The surface this binder covers is a stretch of helix and some neighbouring loops on a two-component response regulator from Flavobacterium, possibly a single domain of the full protein. Hydrophobic side chains lie in the middle of the patch, with charged and polar groups around them. The binder is a helical miniprotein of 82 residues.

Target: MIIDDNEIDIFIASHVMLKHSFAENIIKYTDPKEALNYLIINQDDTTALPEVILLDIMMPLMNGFEFMENYEQLNNKIKKHCKVFIVSSTIDKEDLQRAEDDINVVGFQVKPIDHKFINSIS

Starting binder: SMTLEELKEMYEELAEEAKSIIEEKKFGEENEEELRILDAHIRSIVEQIEIVIENIDDPDDLQELENLIKRLKAIVEILKDQ

Computed backbone of the complex, before any changes:
């Protein structure tokens, strides 16, 4: 799953994931509230849940950290199934620290994602 | 001289153009003129980046420019994969 308000960044990430055979199906959201609703609706059905979530920080309606506050309220089944990676255009020490402090966040990556990132999480 | 923000806007327009061309190709619609125009835009943005990079003193702005270069390379790689 890719959650990013920038359609170009979704396009790049999708291409890299498909090119390296990392994913067969990619769920894409430009609106983090819609992505959260999908997870809420499907939190008891692991076959509908993504294995990997790429979550952008800088989103106008709900930033990536606000998304994670709502994600924390979901059941433990989804939190064990989904691997959340926070993605950012730049390295910010405060954002990196917030990502590292969140138990539900597996890693932090600077956009655009590349082959090295895909290999590191494969 | 072009600002870093103007350069980001130029990239976004170029990336939308590239995305549109790639999507048209998926439906069997290729246009050589569009590809030539896109190639000219790619060369123009590279030239502007080279000018801007020489005038950047702020480490944060340099990091943003380096990220923009990576984004441009990602778009070019996608085009080559077509």
């Amino acid at each position: 799953m890719i959650i990013d308000d920038n359609e170009i960044d979704i396009f790049i990430a999708s291409h890299v994931m498909l090119k390296h055979s990392f994913a067969e199906n990619i769920i894409k959201y430009t609106d983090p509230k819609e992505a959260l609703n999908y997870l809420i609706i499907n939190q008891d059905d692991t076959t509908a849940l993504p294995e990997v979530i790429l979550l952008d920080i800088m989103m106008p309606l709900m930033n990536g950290f606000e998304f994670m506050e709502n994600y924390e309220q979901l059941n433990n089944k989804i939190k064990k199934h989904c691997k959340v990676f926070i993605v950012s255009s730049t390295i910010d020490k405060e954002d990196l620290q917030r990502a590292e402090d969140d138990i539900n966040v597996v890693g932090f990556q600077v956009k655009p994602i590349d082959h090295k990132f895909i290999n590191s999480i494969s | 001289s072009m600002t870093l923000e103007e350069l980001k806007e130029m990239y976004e327009e170029l990336a939308e153009e590239a995305k549109s061309i790639i999507e048209e190709k998926k439906f069997g619609e290729e246009n050589e003129e569009e590809l030539r125009i896109l190639d000219a835009h790619i060369r123009s943005i590279v030239e502007q980046i080279e000018i801007v990079i020489e005038n950047i003193d702020d480490p944060d702005d340099l990091q943003e420019l380096e990220n923009l270069i990576k984004r441009l390379k990602a778009i070019v790689e996608i085009l080559k994969d077509q």

The binder's first helix lies against the target's Ile8 and Phe11. Its third helix runs across the target's Ile12 and Pro112, with polar links to Asp9, His15, Lys19, Ser89 and Lys111. All structures here are computer models, and every effect on binding is predicted from them, not measured. Each candidate makes one or more replacements in the template, the best design so far, and is compared with it.

Q: Do K19I and N67Q together hurt the binder's binding?

A: No, predicted binding is essentially unchanged. The binder's Lys19 rests on the target's Phe11, and isoleucine keeps that contact while adding Ile8. On the third helix, Asn67 hydrogen-bonds to the target's backbone at Ser89 and Lys111, whereas the longer glutamine only grazes those loops. A gain and a loss may be cancelling. The starting design remains the template.

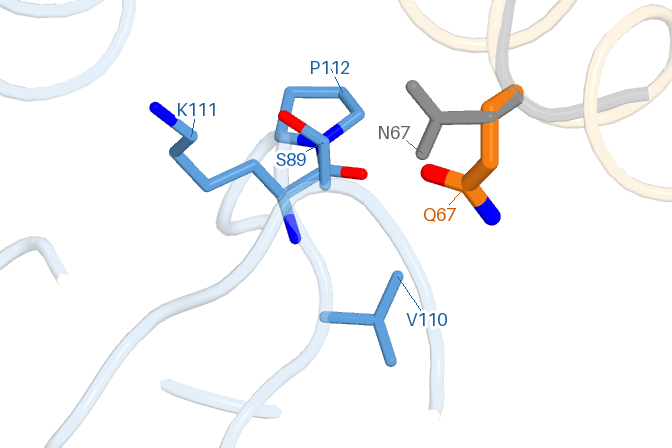
N67Q beside the target's Ser89, Val110, Lys111 and Pro112, with the old side chain in gray, the new one in orange and target residues in blue. In every panel, a dashed line is a polar contact in that particular model; the text counts only contacts that most of the models share.

Q: Would E77D with I78Q be a step backward for this binder?

A: Yes, predicted binding worsens. In the template, Glu77 forms a salt bridge with the target's Lys19, and Ile78 nestles against the target's Phe11, Ile12 and His15. The candidate cannot be placed reliably, so its contacts are unknown. Aspartate has less reach, and glutamine brings a polar amide to a largely hydrophobic spot. Either could be responsible, and neither is kept.

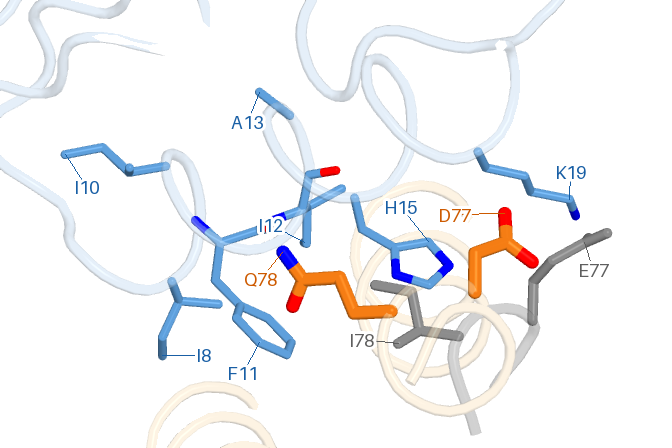
I78Q and E77D laid onto the template's pose, near target residues including Phe11, Ile12, His15 and Lys19.

Q: Does the D81G variant bind the target less well than the template?

A: Yes, it is predicted to bind less well. The binder's Asp81, at the end of the third helix, lies against the target's His15 and Lys19, hydrogen-bonding to the first and pairing with the charge of the second. Glycine has no side chain for either job, which probably explains the loss and the uncertain binding position. Asp81 stays.

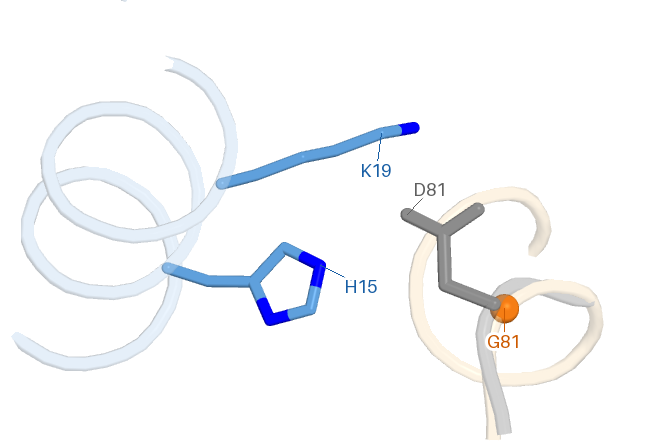
D81G beside the target's His15 and Lys19.

Q: What's the likely effect of I22L, K70L, I78R and Q82M together?

A: Likely a loss in predicted binding. The binder's Ile22 normally touches the target's Phe11, Lys70 lies on Pro112, Ile78 sits over the hydrophobic middle, and the terminal Gln82 just brushes His15. No dependable model of the new complex emerges. A long, charged arginine at 78 is a plausible culprit, but the four replacements cannot be separated, and all are dropped.

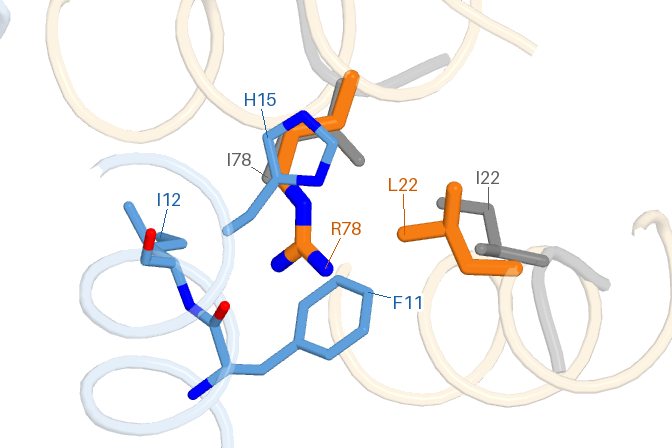
I78R and I22L laid onto the template's pose, with the target's Phe11, Ile12 and His15.

Q: Does E16M sacrifice binding strength?

A: No, predicted strength improves. Glu16, on the binder's first helix, touches the target's Ile8 but also puts a negative charge close to the target's Glu7. Methionine keeps the Ile8 contact without that charge. Relief from repulsion, along with a more hydrophobic partner for Ile8, is the likely benefit. This candidate becomes the template.

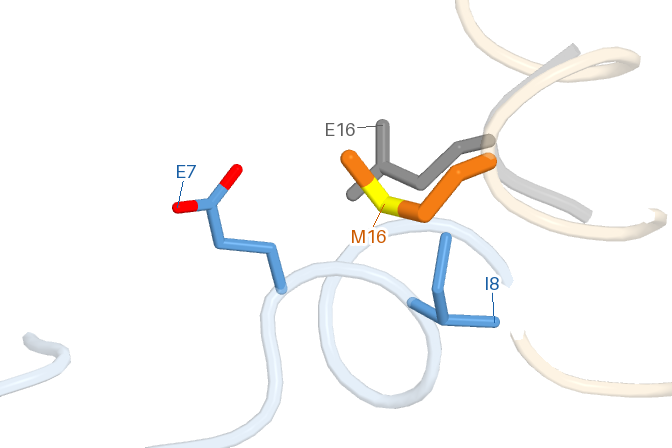
E16M beside the target's Glu7 and Ile8.

Q: Does combining A15I, I22L, K70E and D81N hurt binding?

A: Yes, it is predicted to hurt badly, and the binder's position becomes uncertain. Isoleucine adds bulk where the binder's Ala15 meets the target's Ile8, leucine reshapes the contact with Phe11, and glutamate reverses the charge over Pro112. Asparagine at 81 could still hydrogen-bond, but it cannot form a salt bridge with the target's Lys19. The blame cannot be assigned, and the template stands.

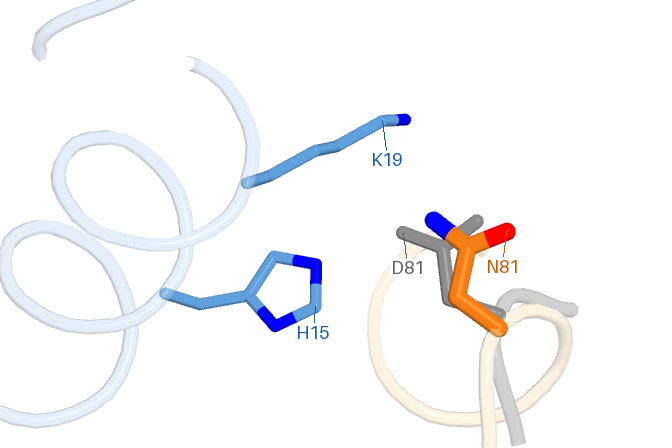
D81N laid onto the template's pose, next to the target's His15 and Lys19.

Q: Would D81H be a step backward?

A: Yes, predicted binding worsens sharply, with no trustworthy placement on the target. The binder's small, negative aspartate gives way to a bulkier, mostly neutral ring facing the target's His15 and Lys19. Taken with the glycine result, this suggests that having a polar side chain here is not enough, and that the site calls for a carboxylate. Asp81 is retained.

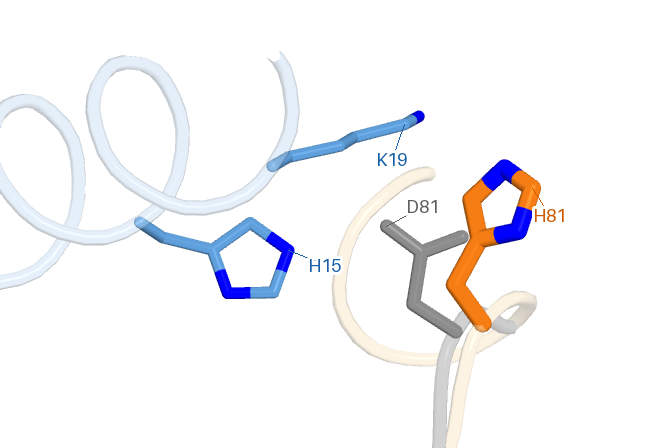
D81H beside the target's His15 and Lys19.

Q: Does the R71Q variant bind less well than the template?

A: Yes, less well, according to the prediction. Arg71, on the binder's third helix, forms a salt bridge with the target's Asp9, hydrogen-bonds to Ser89 and leans on Pro112. Glutamine keeps only the Pro112 contact. Elsewhere, the binder's Ile22, Asn67 and Ala74 lose their contacts with the target's Phe11, Lys111 and Ile12, respectively. Arginine's anchoring apparently outweighs the cost of sitting near the positive Lys111, so it stays.

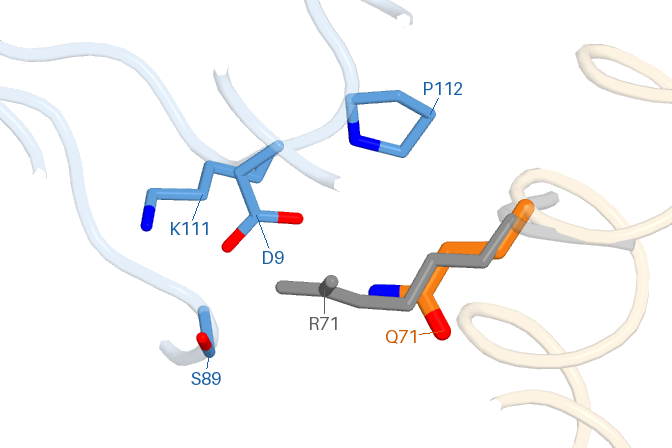
R71Q among the target's Asp9, Ser89, Lys111 and Pro112.

Q: What's the likely effect of I22S?

A: Likely a large loss in predicted binding. Ile22, on the binder's first helix, presses against the ring of the target's Phe11. Serine is small and polar and would probably leave that ring poorly covered, though the modelled complex is too uncertain to show it. The template keeps isoleucine.

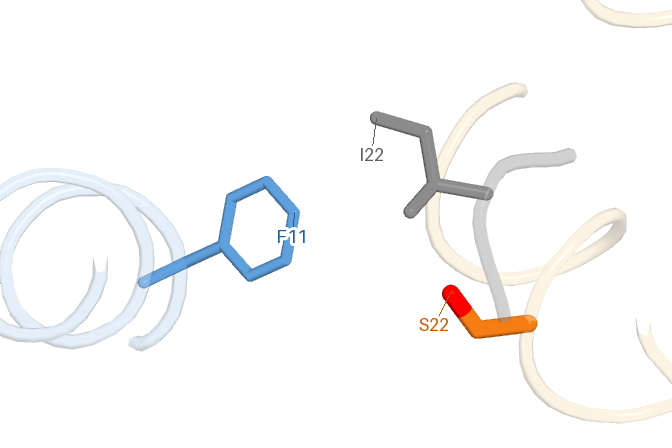
I22S laid onto the template's pose, beside the target's Phe11.

Q: Does A15F sacrifice binding strength?

A: Yes, a great deal of predicted strength is sacrificed, and no convincing arrangement is found. The binder's Ala15 meets the target's Ile8 with just a methyl group. Phenylalanine is hydrophobic too, but its ring probably has no room there. That reading also fits the earlier combination containing A15I. Alanine is kept.

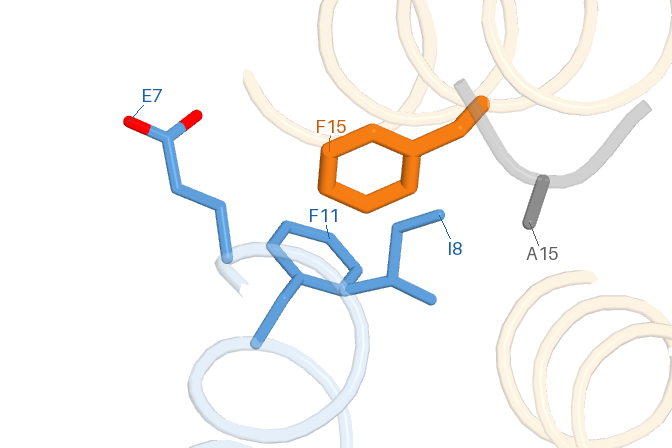
A15F near the target's Glu7, Ile8 and Phe11.

Q: Do I22F and A74E together hurt binding?

A: Yes, the predicted damage is large, and the new contacts cannot be read reliably. Phenylalanine at 22 may be the wrong shape against the target's Phe11. Glutamate at 74 puts a charge where the binder's alanine touches the target's hydrophobic Ile12. Either could be enough, and both are discarded.

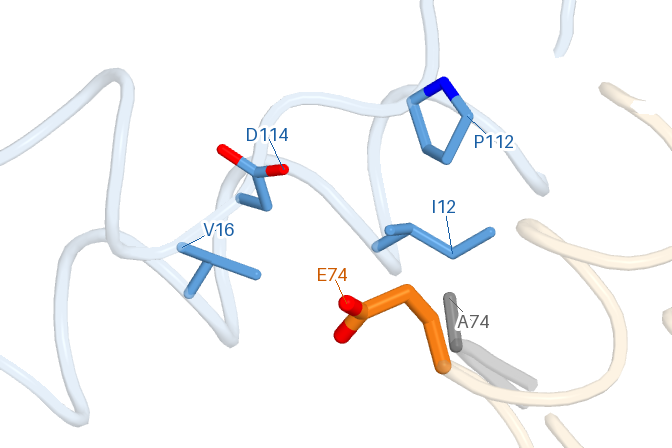
A74E near the target's Ile12, Val16, Pro112 and Asp114.

Q: Would Q63N be a step backward?

A: No, in the prediction it is more like standing still. Gln63, on the binder's third helix, only skims the target's Ile91, and the shorter asparagine makes no lasting contact. The hydrogen bond from the binder's Asn67 to the target's Ser89 also disappears, at no evident cost. This edge of the interface seems forgiving. The template is unchanged.

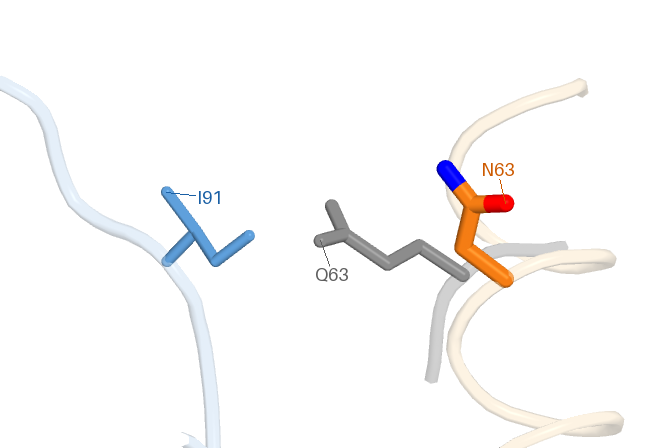
Q63N near the target's Ile91.

Q: Does the variant with I21L and Q63M bind less well than the template?

A: No, it is predicted to bind better. Position 21, on the binder's first helix, has no stable contact with the target before or after, and methionine at 63 gives up the faint touch on the target's Ile91. The contacts do not explain the gain, although leucine generally suits a helix better than isoleucine. Both replacements enter the template.

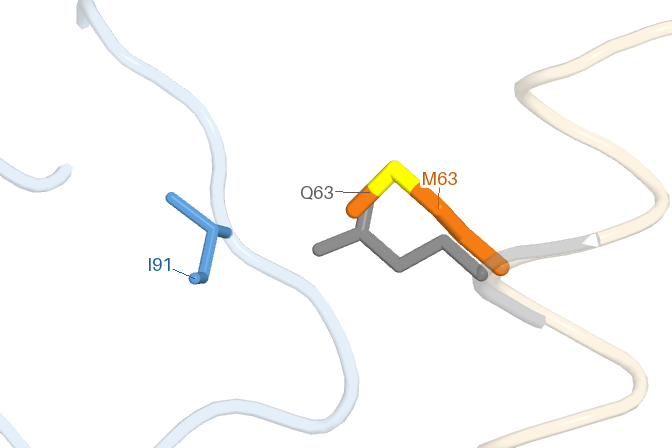
Q63M near the target's Ile91.

Q: What's the likely effect of K19Y?

A: Likely a loss in predicted binding. In the current template, the binder's Lys19 touches the target's Phe11 and also forms a salt bridge with Glu7. Tyrosine keeps only Phe11, and the binder's Tyr11 slips away from the target's Ile8. Since isoleucine was tolerated here in combination, the rigid ring may matter as well as the missing charge. Tyrosine is not adopted.

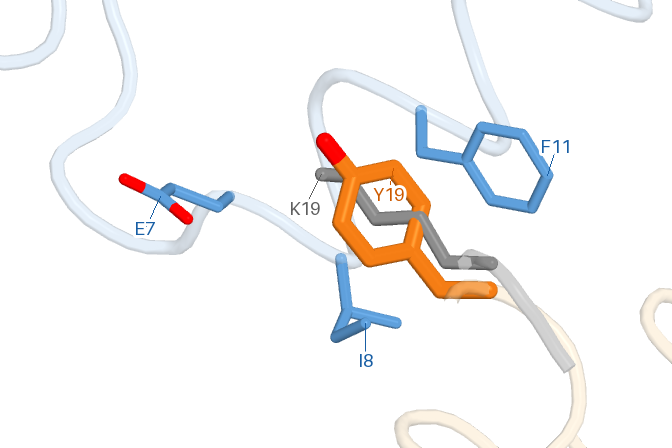
K19Y beside the target's Glu7, Ile8 and Phe11.

Q: Does K26E sacrifice binding strength?

A: No, computed strength improves. Neither lysine nor glutamate at this first-helix position keeps in contact with the target. The binder even loses the touch of Tyr11 on the target's Ile8, along with the hydrogen bonds from Asn67 and Arg71 to the target's Ser89. The contacts offer no explanation, though the charge reversal might act indirectly. K26E is carried forward.

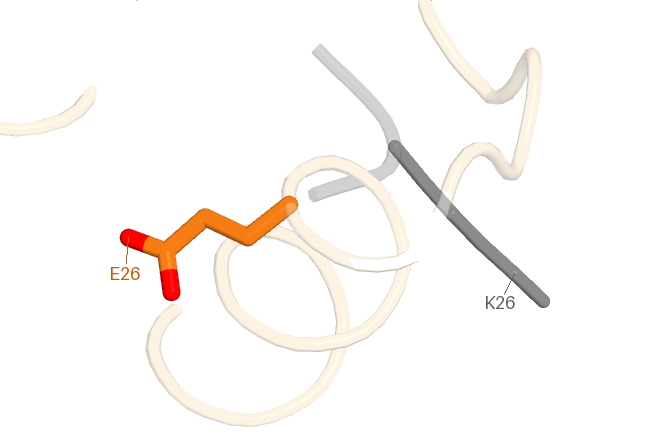
K26E, with the earlier binder laid onto the new pose and no target residue close enough to be drawn.

Q: Do K19M, M63Q, A74L and K80E together hurt binding?

A: No, they are predicted to help. Methionine at 19 gives up the salt bridge with the target's Glu7 but lies along Glu7, Ile8 and Phe11. Leucine at 74 reaches the target's Ile12 and Pro112, where the template's alanine touches only Ile12. Positions 63 and 80 make no persistent contact. The binder's Tyr11 and Glu12 also settle against the target's Ile8, and Ile75 against Phe11. Fuller hydrophobic coverage is a reasonable explanation, though no single replacement can claim the credit. All four are kept.

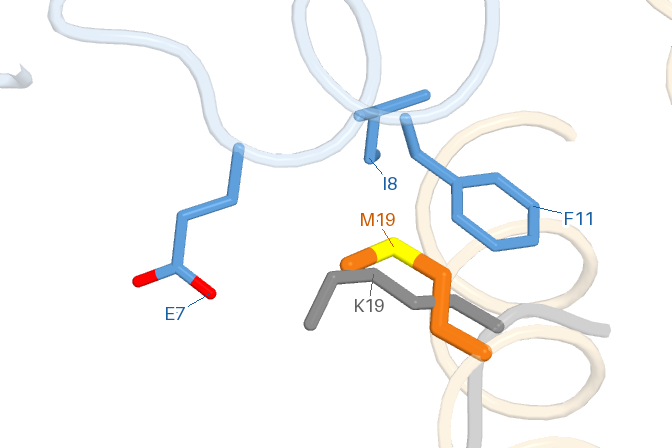
K19M beside the target's Glu7, Ile8 and Phe11.

That candidate is the best design overall, with a confidently modelled interface and far better predicted binding than the start. It carries E16M, K19M, I21L, K26E, A74L and K80E, with position 63 back to its original glutamine.

Final binder: SMTLEELKEMYEELAMEAMSLIEEKEFGEENEEELRILDAHIRSIVEQIEIVIENIDDPDDLQELENLIKRLKLIVEILEDQ

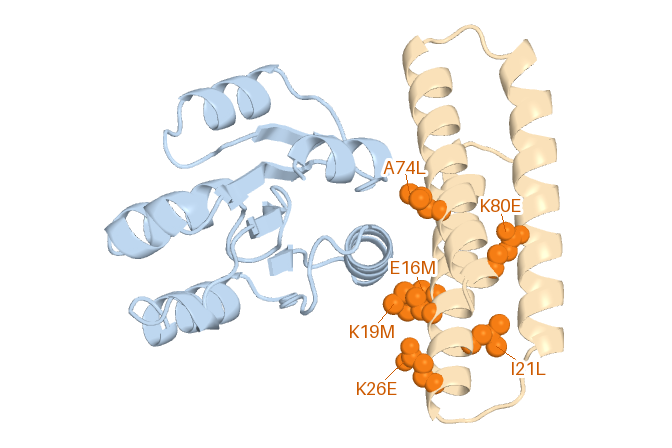
The whole final complex, with the target in pale blue, the binder in pale orange and side chains that differ from the start as orange spheres.

For this target, the predictions favor close hydrophobic cover over Ile8, Phe11, Ile12 and Pro112. The binder's first helix supplies it with a small alanine at 15, an uncharged methionine at 16 and isoleucine at 22, and its third helix with isoleucines at 75 and 78. Methionine at 19 and leucine at 74 fit the same pattern, though they are tested only together with other replacements.

Around that middle, the predictions favor opposite charges. The best-supported are the binder's Arg71, facing the target's Asp9, and its Asp81, facing the target's His15 and Lys19. In the final model, the binder's Glu77 also engages the target's His15, Lys19 and His115, its Lys70 pairs with Asp114, and its Asn67 holds the backbone of Lys111. Hydrogen bonds to the target's Ser89 appear dispensable.

The models disfavor aromatic rings at binder positions 15 and 19, a small polar residue at 22, a negative charge at 16 beside the target's Glu7, and removing the charge at 71 or 81. On the weaker evidence of combined replacements, they also disfavor polar or charged side chains at 74 and 78.